# Fitting a helical minibinder to a dehydrogenase surface

Where hydrophobic side chains lie among charged ones, a binder has to cover the greasy patches without stripping water from charges it cannot pair. That was the problem at this site on a 6-phosphogluconate dehydrogenase NADP-binding domain-containing protein from Sphingomonadaceae.

Target sequence: MADSIRKIGFIGLGSMGGDQARELAKLQLDLTVYDVFPQALAKFEGRAKLAGSMAEVGQDADVVGICVRDDAQVLECVDALLPAMKRGAILLIHSTIKPKTAQNIAERAAAVGVEVIDAPVTRTEMTKDGPFVFCMTGGDEALAARVQPVLDAFSTNTMHIGPLGSAMALKICNNLVSWCGIMLGIEVADVAEASGVPMDKLLTVMKRNGNLTPPMAGFVDFRNNPGDAARRAFFASQAGIGEKDLSLAEELAASANAASPLTSHSKTLVKKKLLAICES

Starting binder, 89 residues: GPTLEERVAARAIRIAGDMSLGDYLNYLYFLIQRKKKRKGISDDEDNLREYFREMLDVFFELAERLVENGDEDDDENFLAKVVDEVDKL

The two are predicted to dock like this:
């Protein structure tokens, strides 16, 4: 590993990607980073080489990680990276994208001898000094094993899921549970309140029966205590994330010929329900 | 220029980024579990909603301090700072 991976590139230095890149900077390897926002890039002064372009990140890199917003932004990175990357280099796609997009990227990368792993990340257990993310991998198992030391910089308990695209599918399904659960939690709270059921007693019984998840509990609390303008604006911003995640779930289901009526209905509710709470 | 509340909101949105709400709320769940263990709170005495509210209050209080102190672009280790403040409660 150490003899074969020495130069790492990373594009996308937002909240998640910045945390990943900061942990990568500790590996005492050559790290080159890029973000379209100069203020995000500037935070890596003295910690990494600051690239002037996406293509520069790919030059002579053994591994390049991408953690940006969506499929379109990932494709922009790939368009810039592939002409610059050497044969045998590995792309790690951390952004949540459609499995089909990951497959299409792998086909294009193969033409120039570049390997691809879908490697979505999520936050999980936190320690003061430990990694803050859990990474799942899709792709060739031996290839995933080769990049394991890089992933271990920011991930504990990295899990190989299966072929390329399978980790993205798992991530999308996990987010589907969270968002449908949030919509269910809000509806249950509405029905209980209208029926004269005390909210604290509802949530206590739900928790004791294993029917209350952390996302449900948090959103029911926001429903009952929206707070000041800052909190309301924050939760309003989450509506767009929910629509994106549920749209990805709909598209995954359609591509797999699976019915998703609960997903589709929840998607129509996310923005309406959240904004109504924010405006109360 | 933007109000204090608008700047705090923008900071909180930036910290969350493109992370799904489920991921973010699960992170806060770990903070809640740590506090319960430290305080010796049993499941029978657990008020999950109240503890979640306390964790969100810490989150926004720290975001406001960063804005008020002119450190609003410094989000490095923000979540670790939230953990530290929760541990003091």
């Amino acid at each position: 590993m150490a003899d074969s991976i020495r130069k790492i590139g990373f594009i996308g230095l937002g909240s998640m990607g910045g945390d990943q890149a900061r942990e990568l900077a500790k590996l005492q390897l050559d790290l080159t980073v890029y973000d379209v926002f100069p203020q995000a890039l500037a935070k890596f002064e003295g910690r990494a080489k600051l690239a002037g372009s996406m293509a520069e990140v790919g030059q002579d890199a053994d591994v390049v990680g991408i953690c940006v917003r969506d499929d379109a932004q990932v494709l922009e990175c790939v368009d810039a990276l592939l002409p610059a990357m050497k044969r045998g280099a590995i792309l790690l796609i951390h952004s949540t994208i459609k499995p089909k997009t990951a497959q299409n990227i792998a086909e294009r990368a193969a033409a120039v001898g570049v390997e691809v792993i879908d490697a979505p990340v999520t936050r999980t257990e936190m320690t003061k000094d430990g990694p803050f993310v859990f990474c799942m991998t899709g792709g060739d198992e031996a290839l995933a094993a080769r990049v394991q030391p890089v992933l271990d910089a920011f991930s504990t308990n990295t899990m190989h899921i299966g072929p390329l695209g399978s980790a993205m599918a798992l991530k999308i399904c996990n987010n589907l549970v969270s968002w449908c659960g949030i919509m269910l939690g809000i509806e249950v709270a509405d029905v209980a309140e209208a029926s004269g059921v005390p909210m604290d007693k509802l949530l206590t019984v739900m928790k004791r029966n294993g029917n209350l998840t952390p996302p449900m509990a948090g959103f029911v609390d926001f429903r009952n205590n929206p707070g000041d303008a800052a909190r309301r604006a924050f939760f309003a911003s989450q509506a767009g994330i929910g629509e994106k995640d549920l749209s990805l779930a709909e598209e995954l289901a359609a591509s797999a010929n699976a019915a998703s009526p609960l997903t589709s209905h929840s998607k129509t509710l996310v923005k309406k329900k959240l904004l109504a709470i924010c405006e109360s | 220029g933007p109000t204090l509340e608008e700047r705090v909101a923008a900071r909180a949105i930036r910290i969350a980024g493109d992370m799904s709400l489920g991921d973010y709320l699960n992170y806060l769940y770990f903070l809640i579990q740590r506090k319960k263990k430290r305080k010796g709170i049993s499941d029978d005495e657990d008020n999950l909603r109240e503890y979640f509210r306390e964790m969100l209050d810490v989150f926004f209080e720290l975001a406001e301090r960063l804005v008020e102190n002119g450190d609003e672009d410094d989000d490095e280790n923000f979540l670790a700072k939230v953990v530290d403040e929760v541990d003091k409660l």

All structures and outcomes here are a model's predictions, plausible but never checked by experiment. Each variant was built on, and compared with, the best design so far, called the parent sequence.

## The aromatic patch and its polar surroundings

The first variant, N26→V with F60→W, was a predicted setback. The binder's F60, on helix 3, had rested against target A230, R231 and F234, while its N26 grazed target P214 and P215. The variant could not be placed reliably. An indole may have been too bulky, but the edits were not separated.

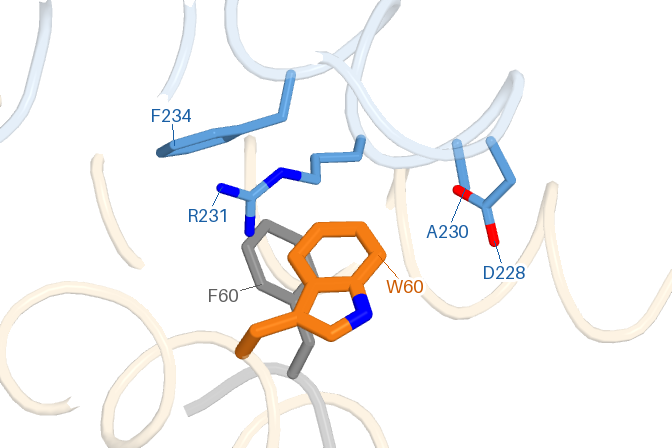
F60→W, with the old side chain gray, the new one orange, and target D228, A230, R231 and F234 blue. The close-ups each come from a single predicted structure, whose polar contacts are dashed; only those that persist from model to model count as bonds in the text.

With D23→E and L79→F included, the binder was expected to outbind the parent sequence. On helix 2, E23 kept the hydrogen bond to target T122, though in this model it lacked the salt bridge to target K171. On helix 4, F79 met target R123 as the leucine had, and a ring may suit the flat guanidinium group better. Both edits were carried forward.

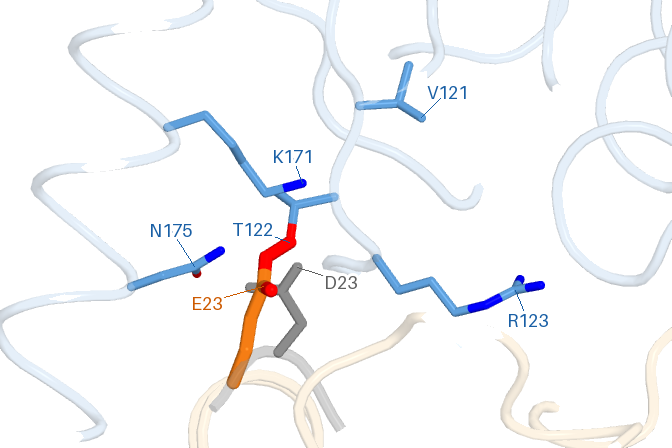
D23→E beside target T122, R123 and K171.

## Helix 3 and the acidic edge

For E5→D with R49→M, predicted affinity showed no real departure from the parent sequence, which was retained. The binder's D5 still sat near a like charge, target D228. Its M49 gave up the salt bridge to target D200 but added contact with target A217 and V220, so hydrophobic contact may have offset the lost charge pair.

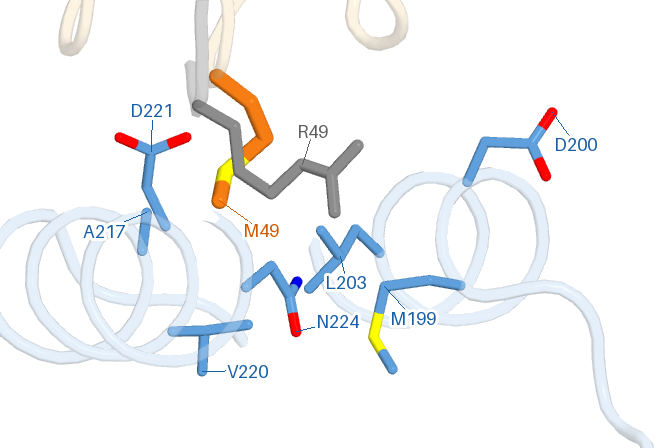
R49→M among target D200, L203, A217, V220 and D221.

Here Y27→F with R49→L raised predicted binding greatly. The tyrosine had only brushed target R123 and T124, whereas F27 settled against target M126, a good partner for a nonpolar ring. The binder's L49 lost the bridge to target D200 but stayed against target L203 and D221, and its L21 and L56 gained contact with target I182 and R231, respectively. Closer nonpolar packing was a plausible cause, and both edits were kept.

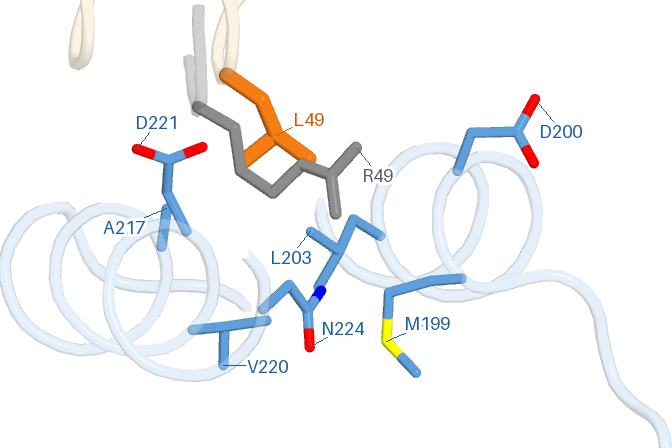
R49→L near target D200, L203 and D221.

## The loops and the hydrophobic center

The M19→Q, L56→W variant looked like a far worse binder than the parent sequence in the model. The binder's M19 had lain against target R123, its backbone hydrogen-bonded to target Q238; glutamine met target M16 instead. Tryptophan reached target F234, but the binder's Y24 lost that same residue and its F27 left target M126, suggesting that the larger ring crowded the interface.

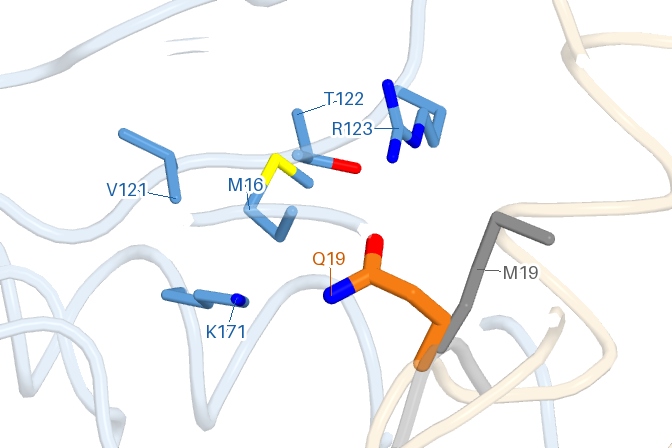
M19→Q with target M16, T122 and R123.

Y24→L with E76→L amounted to a large predicted setback. The binder's Y24 had leaned on target F234, and its loop residue E76 had paired with target R22 and R47. With both ring and charge removed, no dependable binding arrangement emerged.

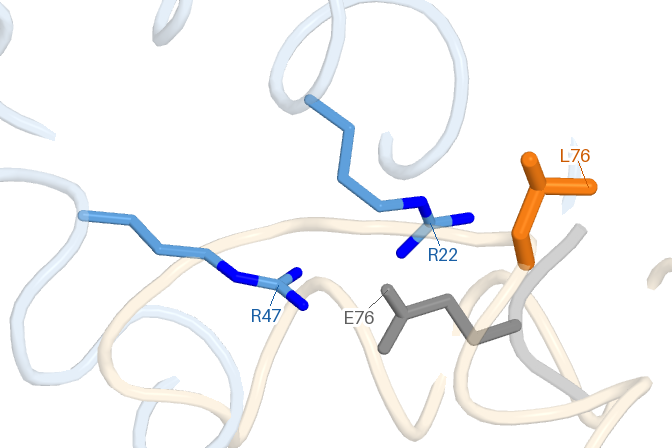
E76→L beside target R22 and R47, with the variant overlaid on the earlier design's pose.

Carrying I15→N and F60→Y, the binder was expected to fall far short of the parent sequence. Its placement became uncertain. The binder's I15 had bonded to target S15 through its backbone, so that contact did not explain a side-chain preference. The added hydroxyl may have fitted poorly against target A230 and F234.

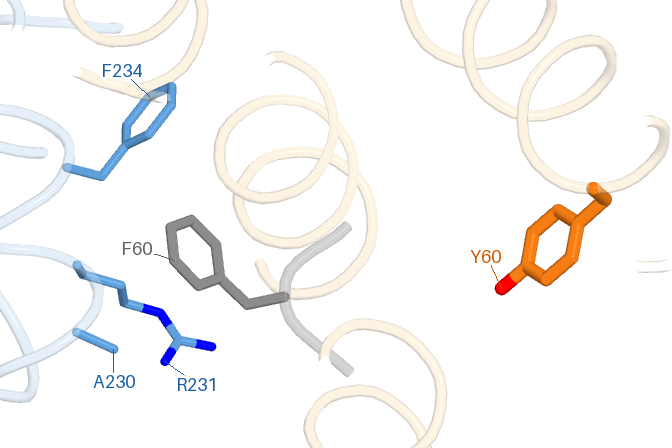
F60→Y overlaid on the earlier design's pose, with target A230, R231 and F234.

Predicted affinity for F27→D with L49→V declined steeply from the parent sequence. Aspartate hydrogen-bonded to the backbone of target T124 but abandoned target M126, while valine kept the leucine's partners and added target A217. The binder's L21 also lost target W179 and I182, and its Y24 lost target F234. New polar contacts apparently could not repay the lost hydrophobic ones.

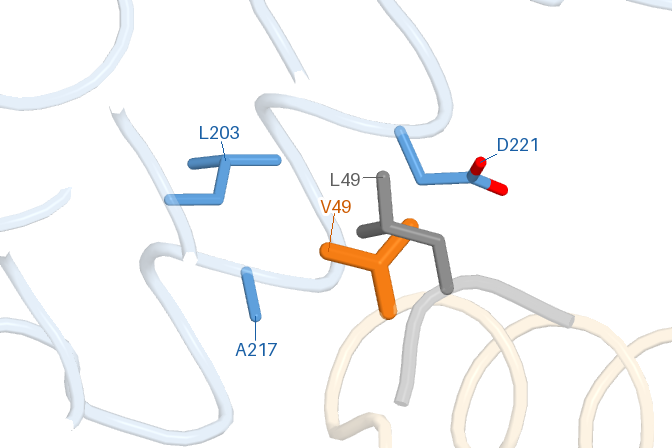
L49→V with target L203, A217 and D221.

## The rim and the face of helix 2

V8→A with D46→I sharply lowered predicted binding. The binder's V8 had touched target A230, and its D46 had formed a salt bridge with target K207. The model found no convincing complex, perhaps because one edit trimmed a nonpolar contact while the other removed a charge pair.

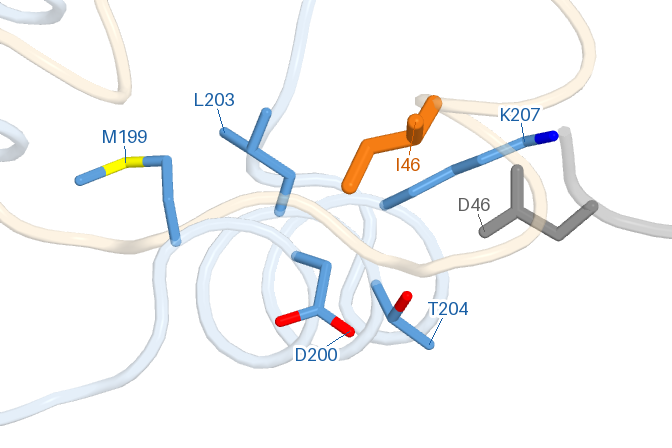
D46→I overlaid on the earlier design's pose, near target D200, T204 and K207.

The L25→V, A80→S variant was modelled as a much weaker binder than the parent sequence. Valine still met target P215 and G218 but no longer reached target F219, and serine only skimmed target F132, where alanine had nestled. Valine's shorter reach and serine's polarity could each have contributed, and both favor helices less than the residues they replaced.

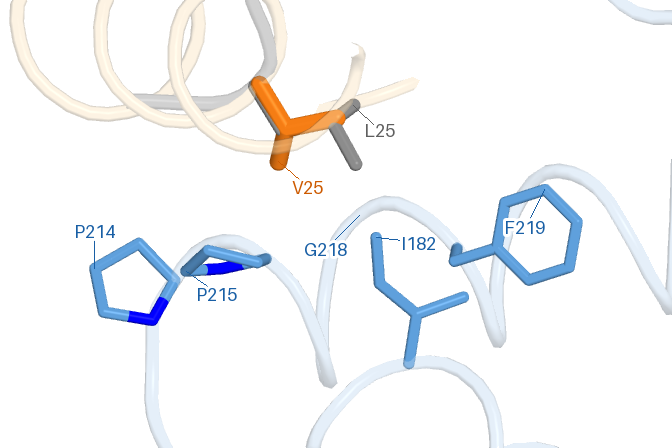
L25→V facing target P215, G218 and F219.

F27→M with E76→Y came out as a major predicted setback. Methionine preserved the contact with target M126, but tyrosine found no stable partner in place of the salt bridges to target R22 and R47. The binder's L21 and Y24 also lost hydrophobic contacts, suggesting that the disturbance reached the center.

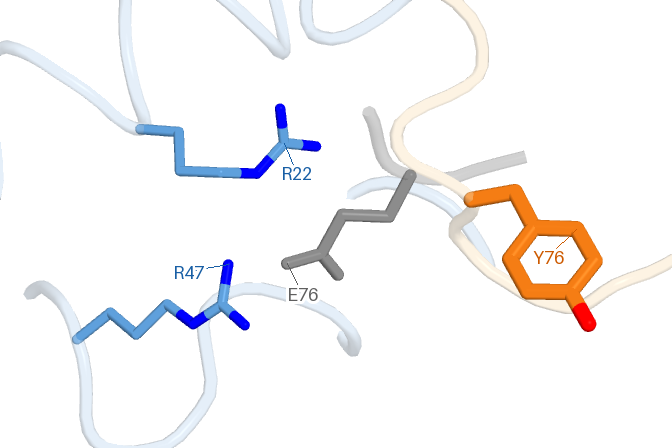
E76→Y beside target R22 and R47.

With G22→Y and F79→V present, the binder was predicted to underperform the parent sequence by a wide margin. Tyrosine pressed against target N174, S178 and P215, where glycine had made little contact, and valine retained target R123 and F132. However, the binder's A12 lost target F234 and its L56 lost target R231. Bulk on helix 2 may have propped the surfaces apart, though losing the ring on helix 4 could also have mattered.

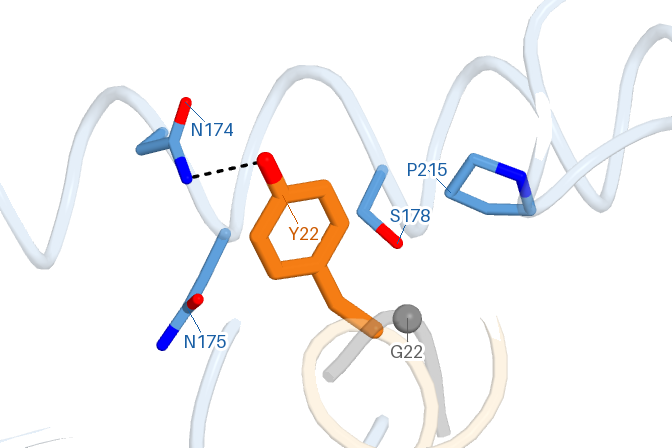
G22→Y among target N174, S178 and P215.

## Contacts along helices 1 and 3

The predicted affinity of A9→G with L49→R improved on the parent sequence. Arginine restored the salt bridge to target D200 while still lying along target L203 and D221. Glycine scarcely reached target A230, but the binder's E5 gained a hydrogen bond to the backbone of target A229 and its I13 met target A233, as though removing a methyl group let helix 1 settle closer. Both edits were carried forward, their separate shares unknown.

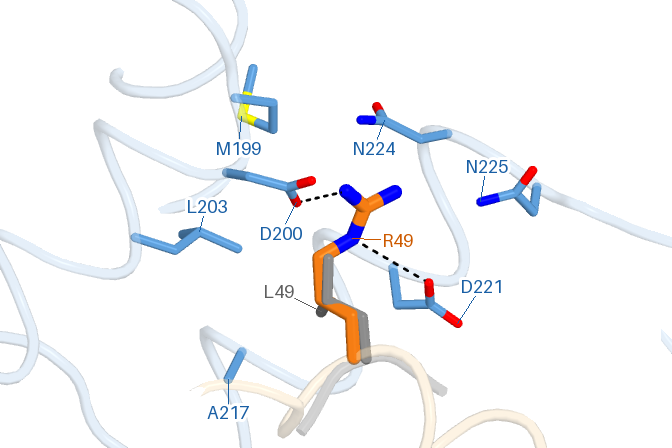
L49→R with target D200, L203 and D221.

L48→Y with R49→P kept predicted binding steady, so the parent sequence stood. Tyrosine added contact with target L212, while proline lost the bridge to target D200 but still touched target L203 and D221. New hydrogen bonds from the binder's S20 to target W179 and D245 may have helped balance the loss.

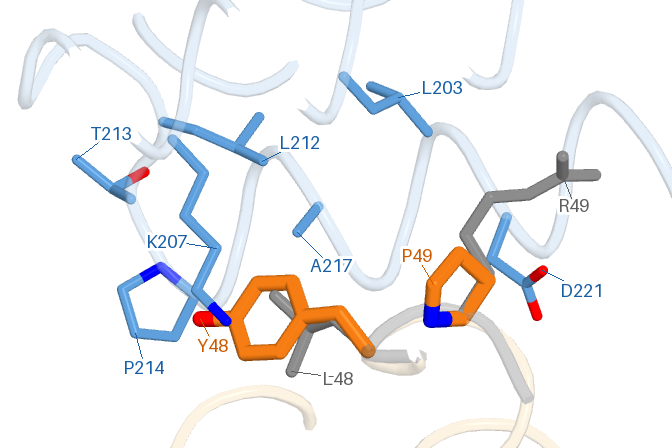
R49→P and L48→Y near target L203, L212, A217 and D221.

The I15→H, F60→T variant looked far worse than the parent sequence in predicted binding. It had no trustworthy position on the target. Threonine probably could not cover target A230, R231 and F234 as phenylalanine had, although histidine near target S15 may have shared the blame.

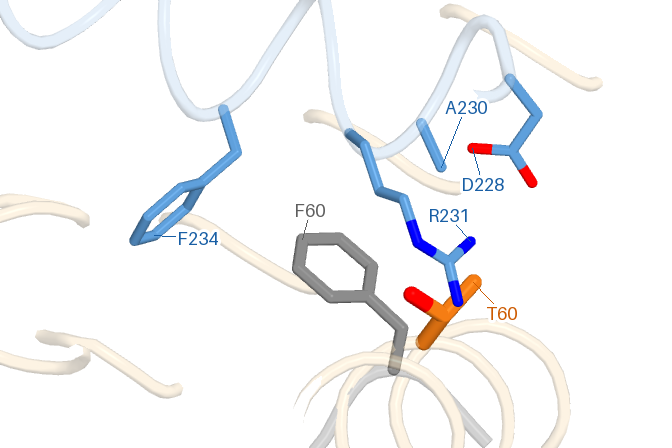
F60→T overlaid on the earlier design's pose, with target A230, R231 and F234.

V8→R with R49→L was a severe predicted setback. Arginine made only glancing contact with target A230, where valine had fitted, and leucine forfeited the bridge to target D200. Since L49 had served in an earlier parent sequence, the size of the drop cast suspicion on V8→R without isolating it.

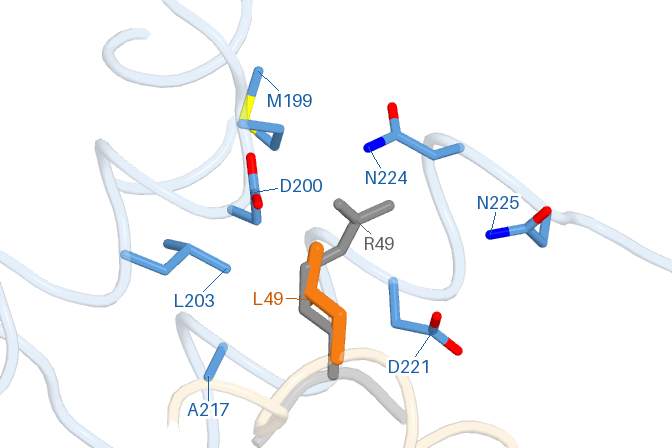
R49→L among target D200, L203, A217 and D221.

## The whole interface

The best design came from the A9→G, L49→R variant and was predicted to bind far better than the start, with a confidently modelled interface. Its net edits were A9→G, D23→E, Y27→F and L79→F.

Final sequence: GPTLEERVGARAIRIAGDMSLGEYLNFLYFLIQRKKKRKGISDDEDNLREYFREMLDVFFELAERLVENGDEDDDENFFAKVVDEVDKL

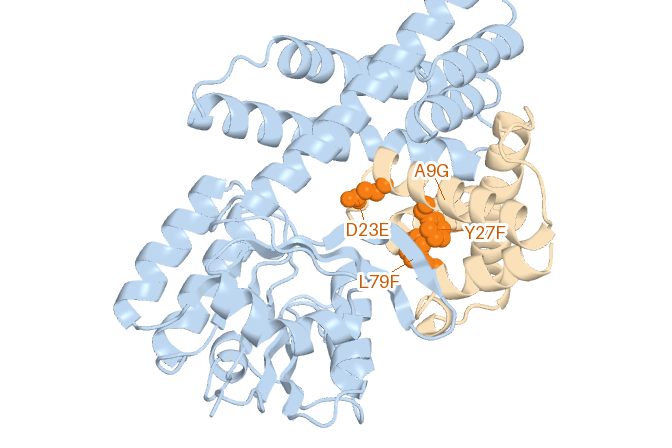
The final complex, with the target pale blue, the binder pale orange and side chains that differ from the start as orange spheres.

The predictions favored a hydrophobic center, with binder L21 and L25 against target F219, binder Y24 and F60 against target F234, and binder L56 against target F235. Alongside, they favored phenylalanines at binder positions 27 and 79, facing target M126 and R123, and compact residues at binder positions 8, 9 and 22. Complementary charges ringed this center: binder E23, D57 and E76 paired with target K171, R231 and R47, and binder R49 and R53 with target D200 and D221. Binder position 49 was comparatively tolerant, since every side chain modelled there kept contact with target L203 and D221.

Because edits came in pairs, each single-position rule remains an inference. With that caution, the predictions argued against replacing the binder's F60, shortening its L25, removing the charge of its E76, putting a charge at its positions 8 or 27, or adding bulk at its positions 22 or 56.